Designing a minibinder against RimM

A tyrosine sits on a strand of the target, ribosome maturation factor RimM from a Bryobacteraceae bacterium, at one end of a site lined with leucines and flanked by charged residues. Every structure and effect described here is computed, not measured.

Target: MQRGSPQATGDEWVRVARLIRPWGRRGELVGLLLTSHPERFQTLREVVLVGGQAFPEGYRPAELERVWLNRDRYIFKFRGVDTIAAAEELRHAYVCVSEQERFPLPEGEYYITDLIGCQVIMRSTGEPLGRVVDFYEQADSGLLVVEEKGGQELLVPFREAICVEIDLANSRIVVDLPEGLRELNRE

Starting design: QKFEYTKEQKKLAKKIVRVARKYFREIQRNGSAEGSETEKELRRLLKEAKNEDFVQEIASYFGLEKLL

Folding the sequences together gives this model.
Amino acid sequence: MQRGSPQATGDEWVRVARLIRPWGRRGELVGLLLTSHPERFQTLREVVLVGGQAFPEGYRPAELERVWLNRDRYIFKFRGVDTIAAAEELRHAYVCVSEQERFPLPEGEYYITDLIGCQVIMRSTGEPLGRVVDFYEQADSGLLVVEEKGGQELLVPFREAICVEIDLANSRIVVDLPEGLRELNRE
Amino acid sequence: QKFEYTKEQKKLAKKIVRVARKYFREIQRNGSAEGSETEKELRRLLKEAKNEDFVQEIASYFGLEKLL
């Protein structure tokens, strides 16, 4: 019943955006950036789309033509994706680059793929809370999804005030959670 | 002195968190929850709780300040 990583386990893919929904009528999509460096998309061309609506457990190579800001939304255009129907196939897909093409991040920034699997520990008690199994992305914030021993999920904000130590070498994140909100979150 | 919540305050806080979790799950599933019934419910609950000590903490914790 265990799933191994996709073929990218040997060439791990790094998620740099997620495609949210079609936009316009020429195959464009709204995307959520998973990097705080949108300038990367000015030169990024070859990518892999992982987990799109038409390929939920698969991937497709793609060529990124343009990414631009329209009001408060980033719009993605891929070569050969030219209709609403074609764009709908890509809904939910992660836009990824290979590990070999991965750029180092400035201090204090992290790839989400490096956070998955980390053990989360309470600073105040040393108590292990669980492991990171997912990340709920938002434009300027995000939530670690931490699976506790009983299978329940705890949502932990990924901010400096909460995630006070991140030690990727040991796959460990130390958190400082407000006491009352943790109890509410567990139910 | 330690903070204590009344039974009604805890009930409202738990409901807000439950609806917030649904809201985030809908964003993950659909790419957005803008204009959804879940967003409307969450806005209503946050407004109802606006004068409670919990509402600012919950909104800050989940990044929901824009819905206040």

The binder has 68 residues, and residues numbered above 100 belong to the target. From the binder's first helix, A13, K14 and V17 touch L184, R21 lies against L155, and F24 covers Y136 and L143. From the third helix, Y61 rests among P157, L177 and L181, while F62 meets L155. Each candidate is made from the best design so far, the template, and compared with it.

Candidate 1. From what the model says, A13G with Q28K, both in the first helix, likely enhances binding. G13 gives up most of the alanine's contact with L184. K28 keeps the glutamine's contact with Y136 and adds a salt bridge to D134, a plausible source of the gain, though neither change is tested alone. Binder Y5 and K10 also reach the target. This becomes the template.

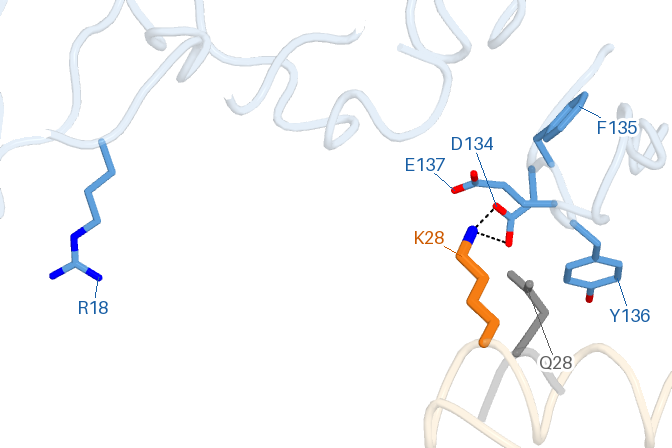
Q28K near target D134, F135 and Y136, with the old side chain gray, the new one orange and the target's residues blue. These views use one predicted model apiece and draw its polar contacts as dashes; the discussion ignores those that don't recur across predictions.

Candidate 2. Next to the template, the K10R and K14N variant is predicted to bind about equally well. Both first-helix lysines lay against E183 and L184. R10 only grazes them and loses the salt bridge to E183, while N14 touches L184 and E187. That bridge appears dispensable. The template stays.

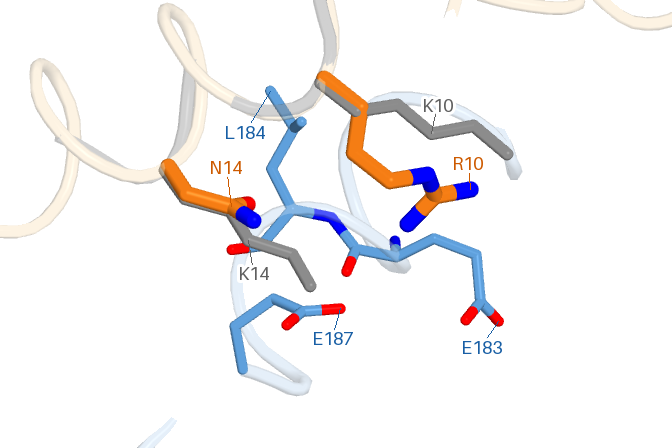
K10R and K14N near target E183, L184 and E187, with the old binder laid onto the new pose.

Candidate 3. The computed effect of K10I with S60W is roughly neutral. I10 keeps L184 but cannot pair with E183, which binder K14 takes over. In the third helix, W60 retains the serine's backbone hydrogen bond to R159 and adds side-chain contact with it, for no net benefit. Neither change is kept.

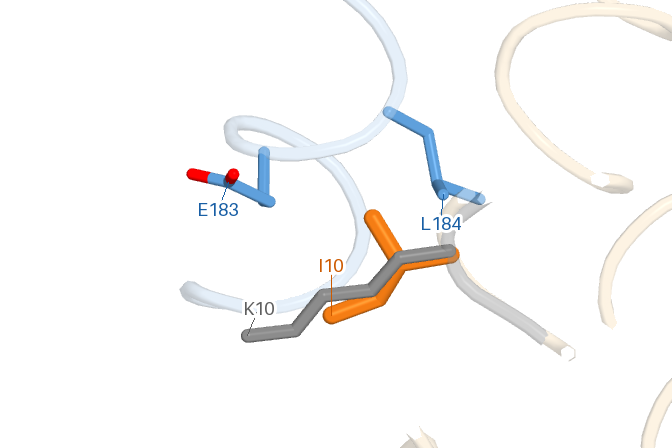
K10I near target E183 and L184, with the old binder laid onto the new pose.

Candidate 4. Predicted binding for S60V with G63N is far worse than the template's. V60 preserves the backbone bond to R159. In the loop after the third helix, G63 hardly reached Q138, whereas N63 hydrogen-bonds to Q138, S141, G142 and R159. However, binder R21, F24 and F62 each lose an interaction, so the new bonds may come at the expense of the existing fit. The pair is dropped.

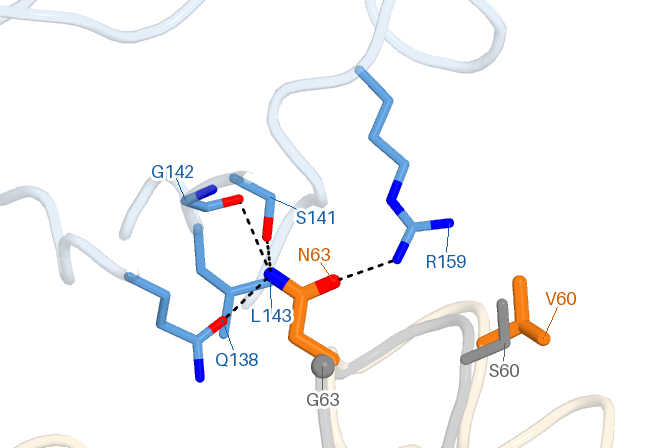
S60V and G63N near target Q138, S141, G142, L143 and R159.

Candidate 5. R25Q with G63V has little effect on modelled binding. In the first helix, Q25 hydrogen-bonds to Y136, which the arginine only brushed. V63 settles against Q138 and L143, while binder F24 loses L155 and F62 its bond to Q138. Gains and losses may cancel, and position 63 apparently need not be glycine. The template is unchanged.

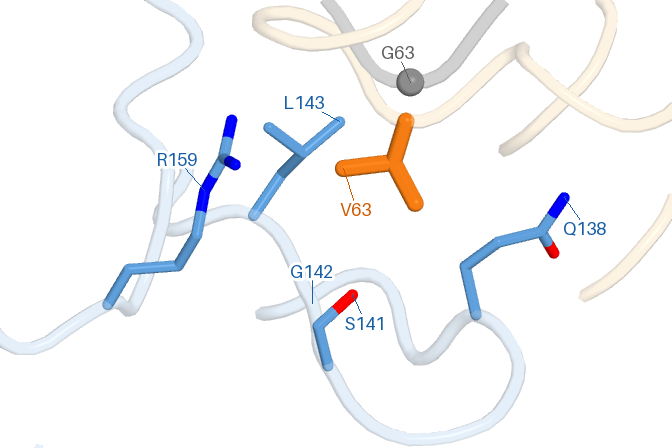
G63V near target Q138, L143 and R159.

Candidate 6. The model suggests that F3W with R21Q leaves binding about the same. F3, in the N-terminal loop, rested on P178 and L181, but the bulkier W3 finds no lasting contact. Q21 loses the arginine's bonds to N185 yet still touches L155 and bonds to the E153 backbone, which may be enough. Neither is carried forward.

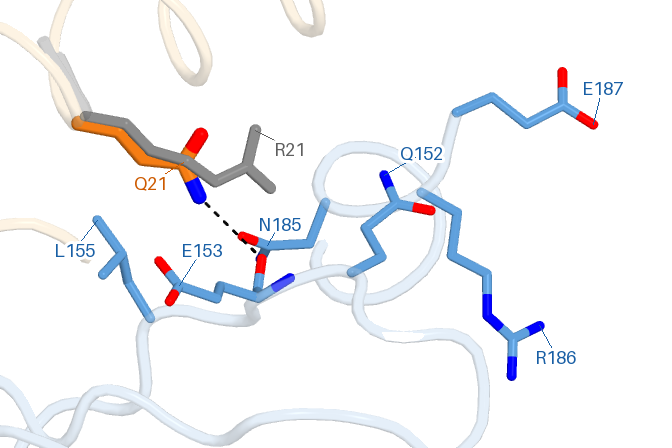
R21Q near target E153, L155 and N185.

Candidate 7. The G13L and F62R variant is predicted to bind far worse than the template. G13 sat just beside L184, and F62 lay against L155 and N185. The model cannot place the new binder reliably, so its contacts offer no explanation. Leucine might crowd L184, or a charge might suit the L155 surface poorly. The template stays.

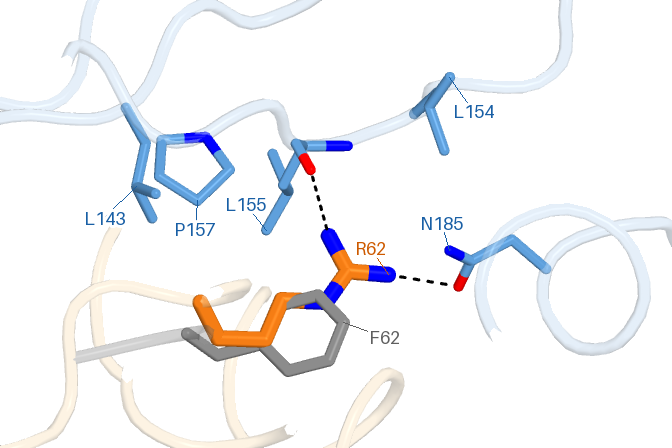
F62R near target L143, L155, P157 and N185.

Candidate 8. The expected effect of K28E with S60N is a reduction in binding. N60 keeps the backbone bond to R159. E28 still touches Y136 and forms a backbone hydrogen bond with the target's R18, but it puts a negative charge beside D134, where lysine made a salt bridge. Repulsion is a reasonable suspect, though not isolated. Both changes are discarded.

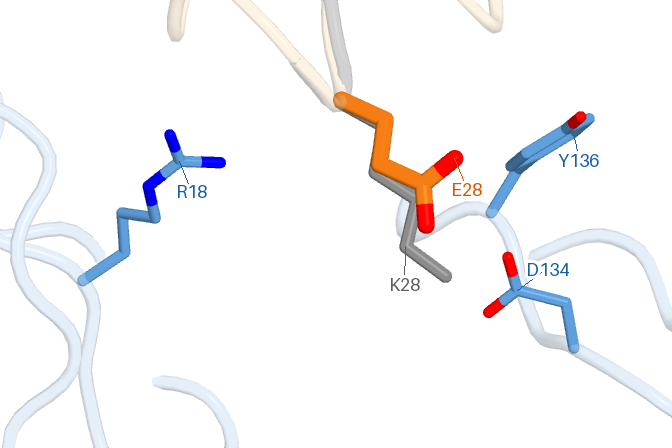
K28E near target R18, D134 and Y136, with the old binder laid onto the new pose.

Candidate 9. Computed binding for F24Y with F62R falls far below the template's. F24 spanned Y136, L143 and L155, while Y24 gains a hydrogen bond to Q138 and leaves L155. R62 bonds to N185 but also abandons L155. Losing both rings from this leucine probably costs more than the polar bonds return. F62R now features in two large drops, though never alone. Neither change is kept.

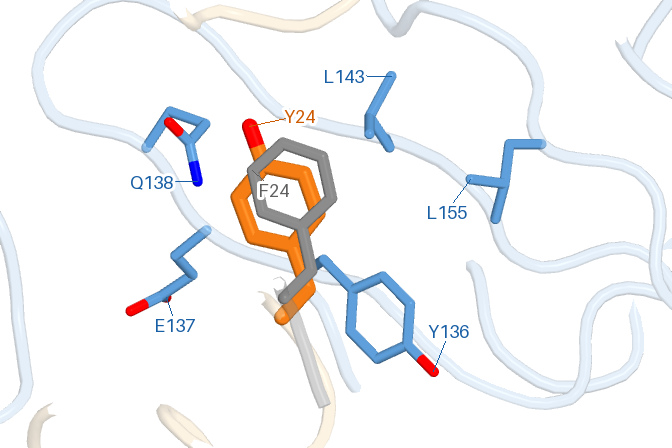
F24Y near target Y136, Q138, L143 and L155.

Candidate 10. F24R with L64I greatly weakens predicted binding. R24 keeps Y136 and hydrogen-bonds to Q138 and the E137 backbone, but leaves both L143 and L155. In the final loop, I64 just skims Q138, where leucine had no lasting contact. Again, polar bonds seem a poor exchange for covering the leucines. The template holds.

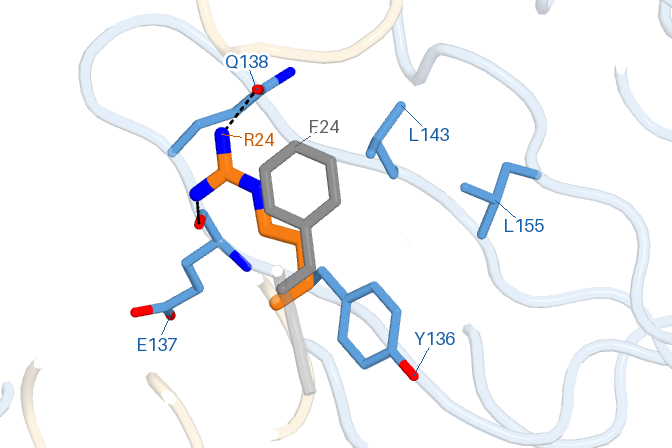
F24R near target Y136, E137, Q138, L143 and L155.

Candidate 11. By the model's account, R18K with R21M likely has little effect on binding. Binder R18, in the first helix, hardly reached E187, and K18 has no stable contact. M21 loses the arginine's hydrogen bonds but lies against E153 and L155. Arginine, glutamine and methionine all touch L155, suggesting that reach matters more here than charge. The template stays.

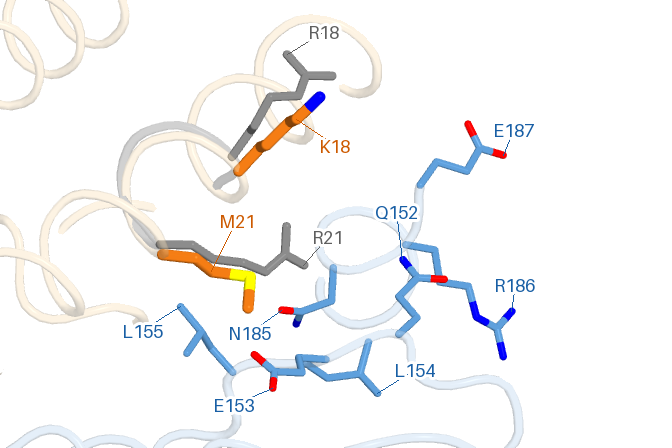
R18K and R21M near target E153, L155, N185 and E187.

Candidate 12. Against the template, the F24M and Y61G variant is expected to bind worse. M24 keeps Y136 and L143 but misses L155. Y61 bonded to the L155 backbone and filled the space among P157, L177 and L181, which glycine leaves almost empty. Either loss of nonpolar contact could contribute. The pair is set aside.

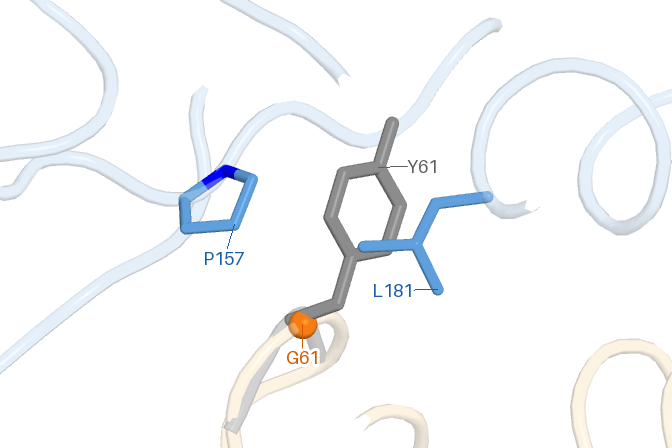
Y61G near target P157 and L181, with the old binder laid onto the new pose.

Candidate 13. The predicted effect of K14Y with K28P is a large reduction. Y14 keeps L184 but loses E183. P28 loses both D134 and Y136, and proline, lacking a backbone NH, may also distort the helix. Binder F24 slips off L155 as well. Both lysines remain in the template.

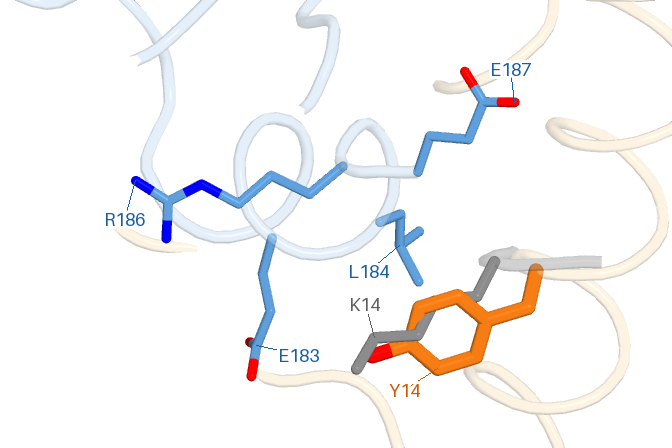
K14Y near target E183, L184 and E187.

Candidate 14. Modelled binding for Y5L with E57D is better than the template's. In the N-terminal loop, Y5 touched G180, L181 and L184, while L5 keeps only L184. Position 57, in the third helix, has no lasting contact before or after. Binder Y61 gains I162 and a backbone bond to R159 but loses L177. These contacts do not clearly explain the gain. This becomes the template.

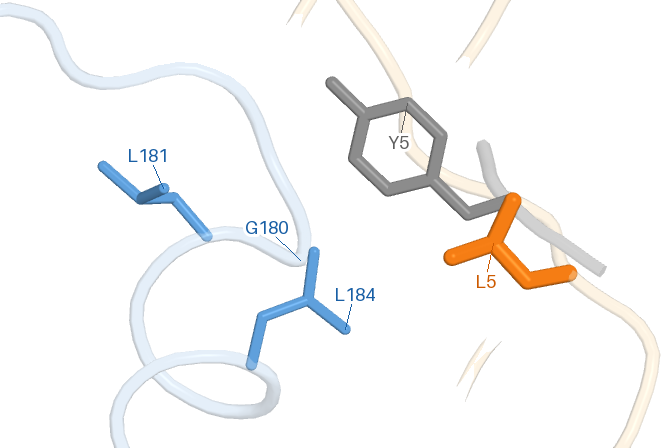
Y5L near target G180, L181 and L184.

Candidate 15. K2N with T6P, both in the N-terminal loop, improves predicted binding. N2 retains little of the lysine's contact with E179, and position 6 has no stable target contact as either residue. Binder F54 newly meets L184. Proline may stiffen the loop, but that is conjecture. Both changes are kept.

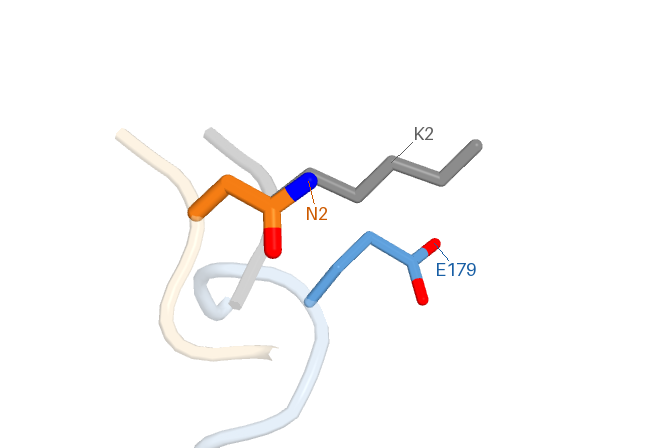
K2N near target E179.

This last candidate is the best overall. It carries K2N, Y5L, T6P, A13G, Q28K and E57D, and is predicted to bind far better than the starting design, with a confidently modelled interface.

Final design: QNFELPKEQKKLGKKIVRVARKYFREIKRNGSAEGSETEKELRRLLKEAKNEDFVQDIASYFGLEKLL

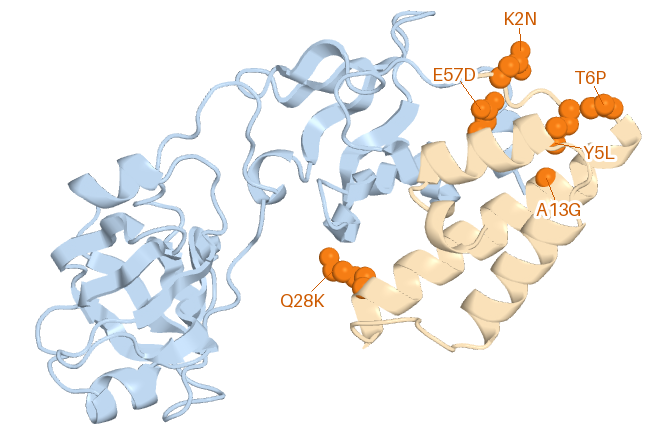
The final complex, with the target pale blue, the binder pale orange and side chains that differ from the start as orange spheres.

The predictions favor a nonpolar center, with binder F24 over Y136, L143 and L155, F62 against L155, and Y61 among P157, I162, P178 and L181. At one end they favor lysine at position 28, facing D134. At the other, the best design places F3 on P178 and L181 and surrounds L184 with L5, K14, V17 and F54, with glycine at position 13. Position 21 accepts several long side chains that reach L155, position 10 needs no charge, and position 60 bonds to R159 through its backbone.

Since every change comes paired, the cautions are inferences. The predictions argue against replacing the rings at 24, 61 and 62, against glutamate or proline at 28, and against buying extra hydrogen bonds near Q138 at the cost of covering the target's leucines.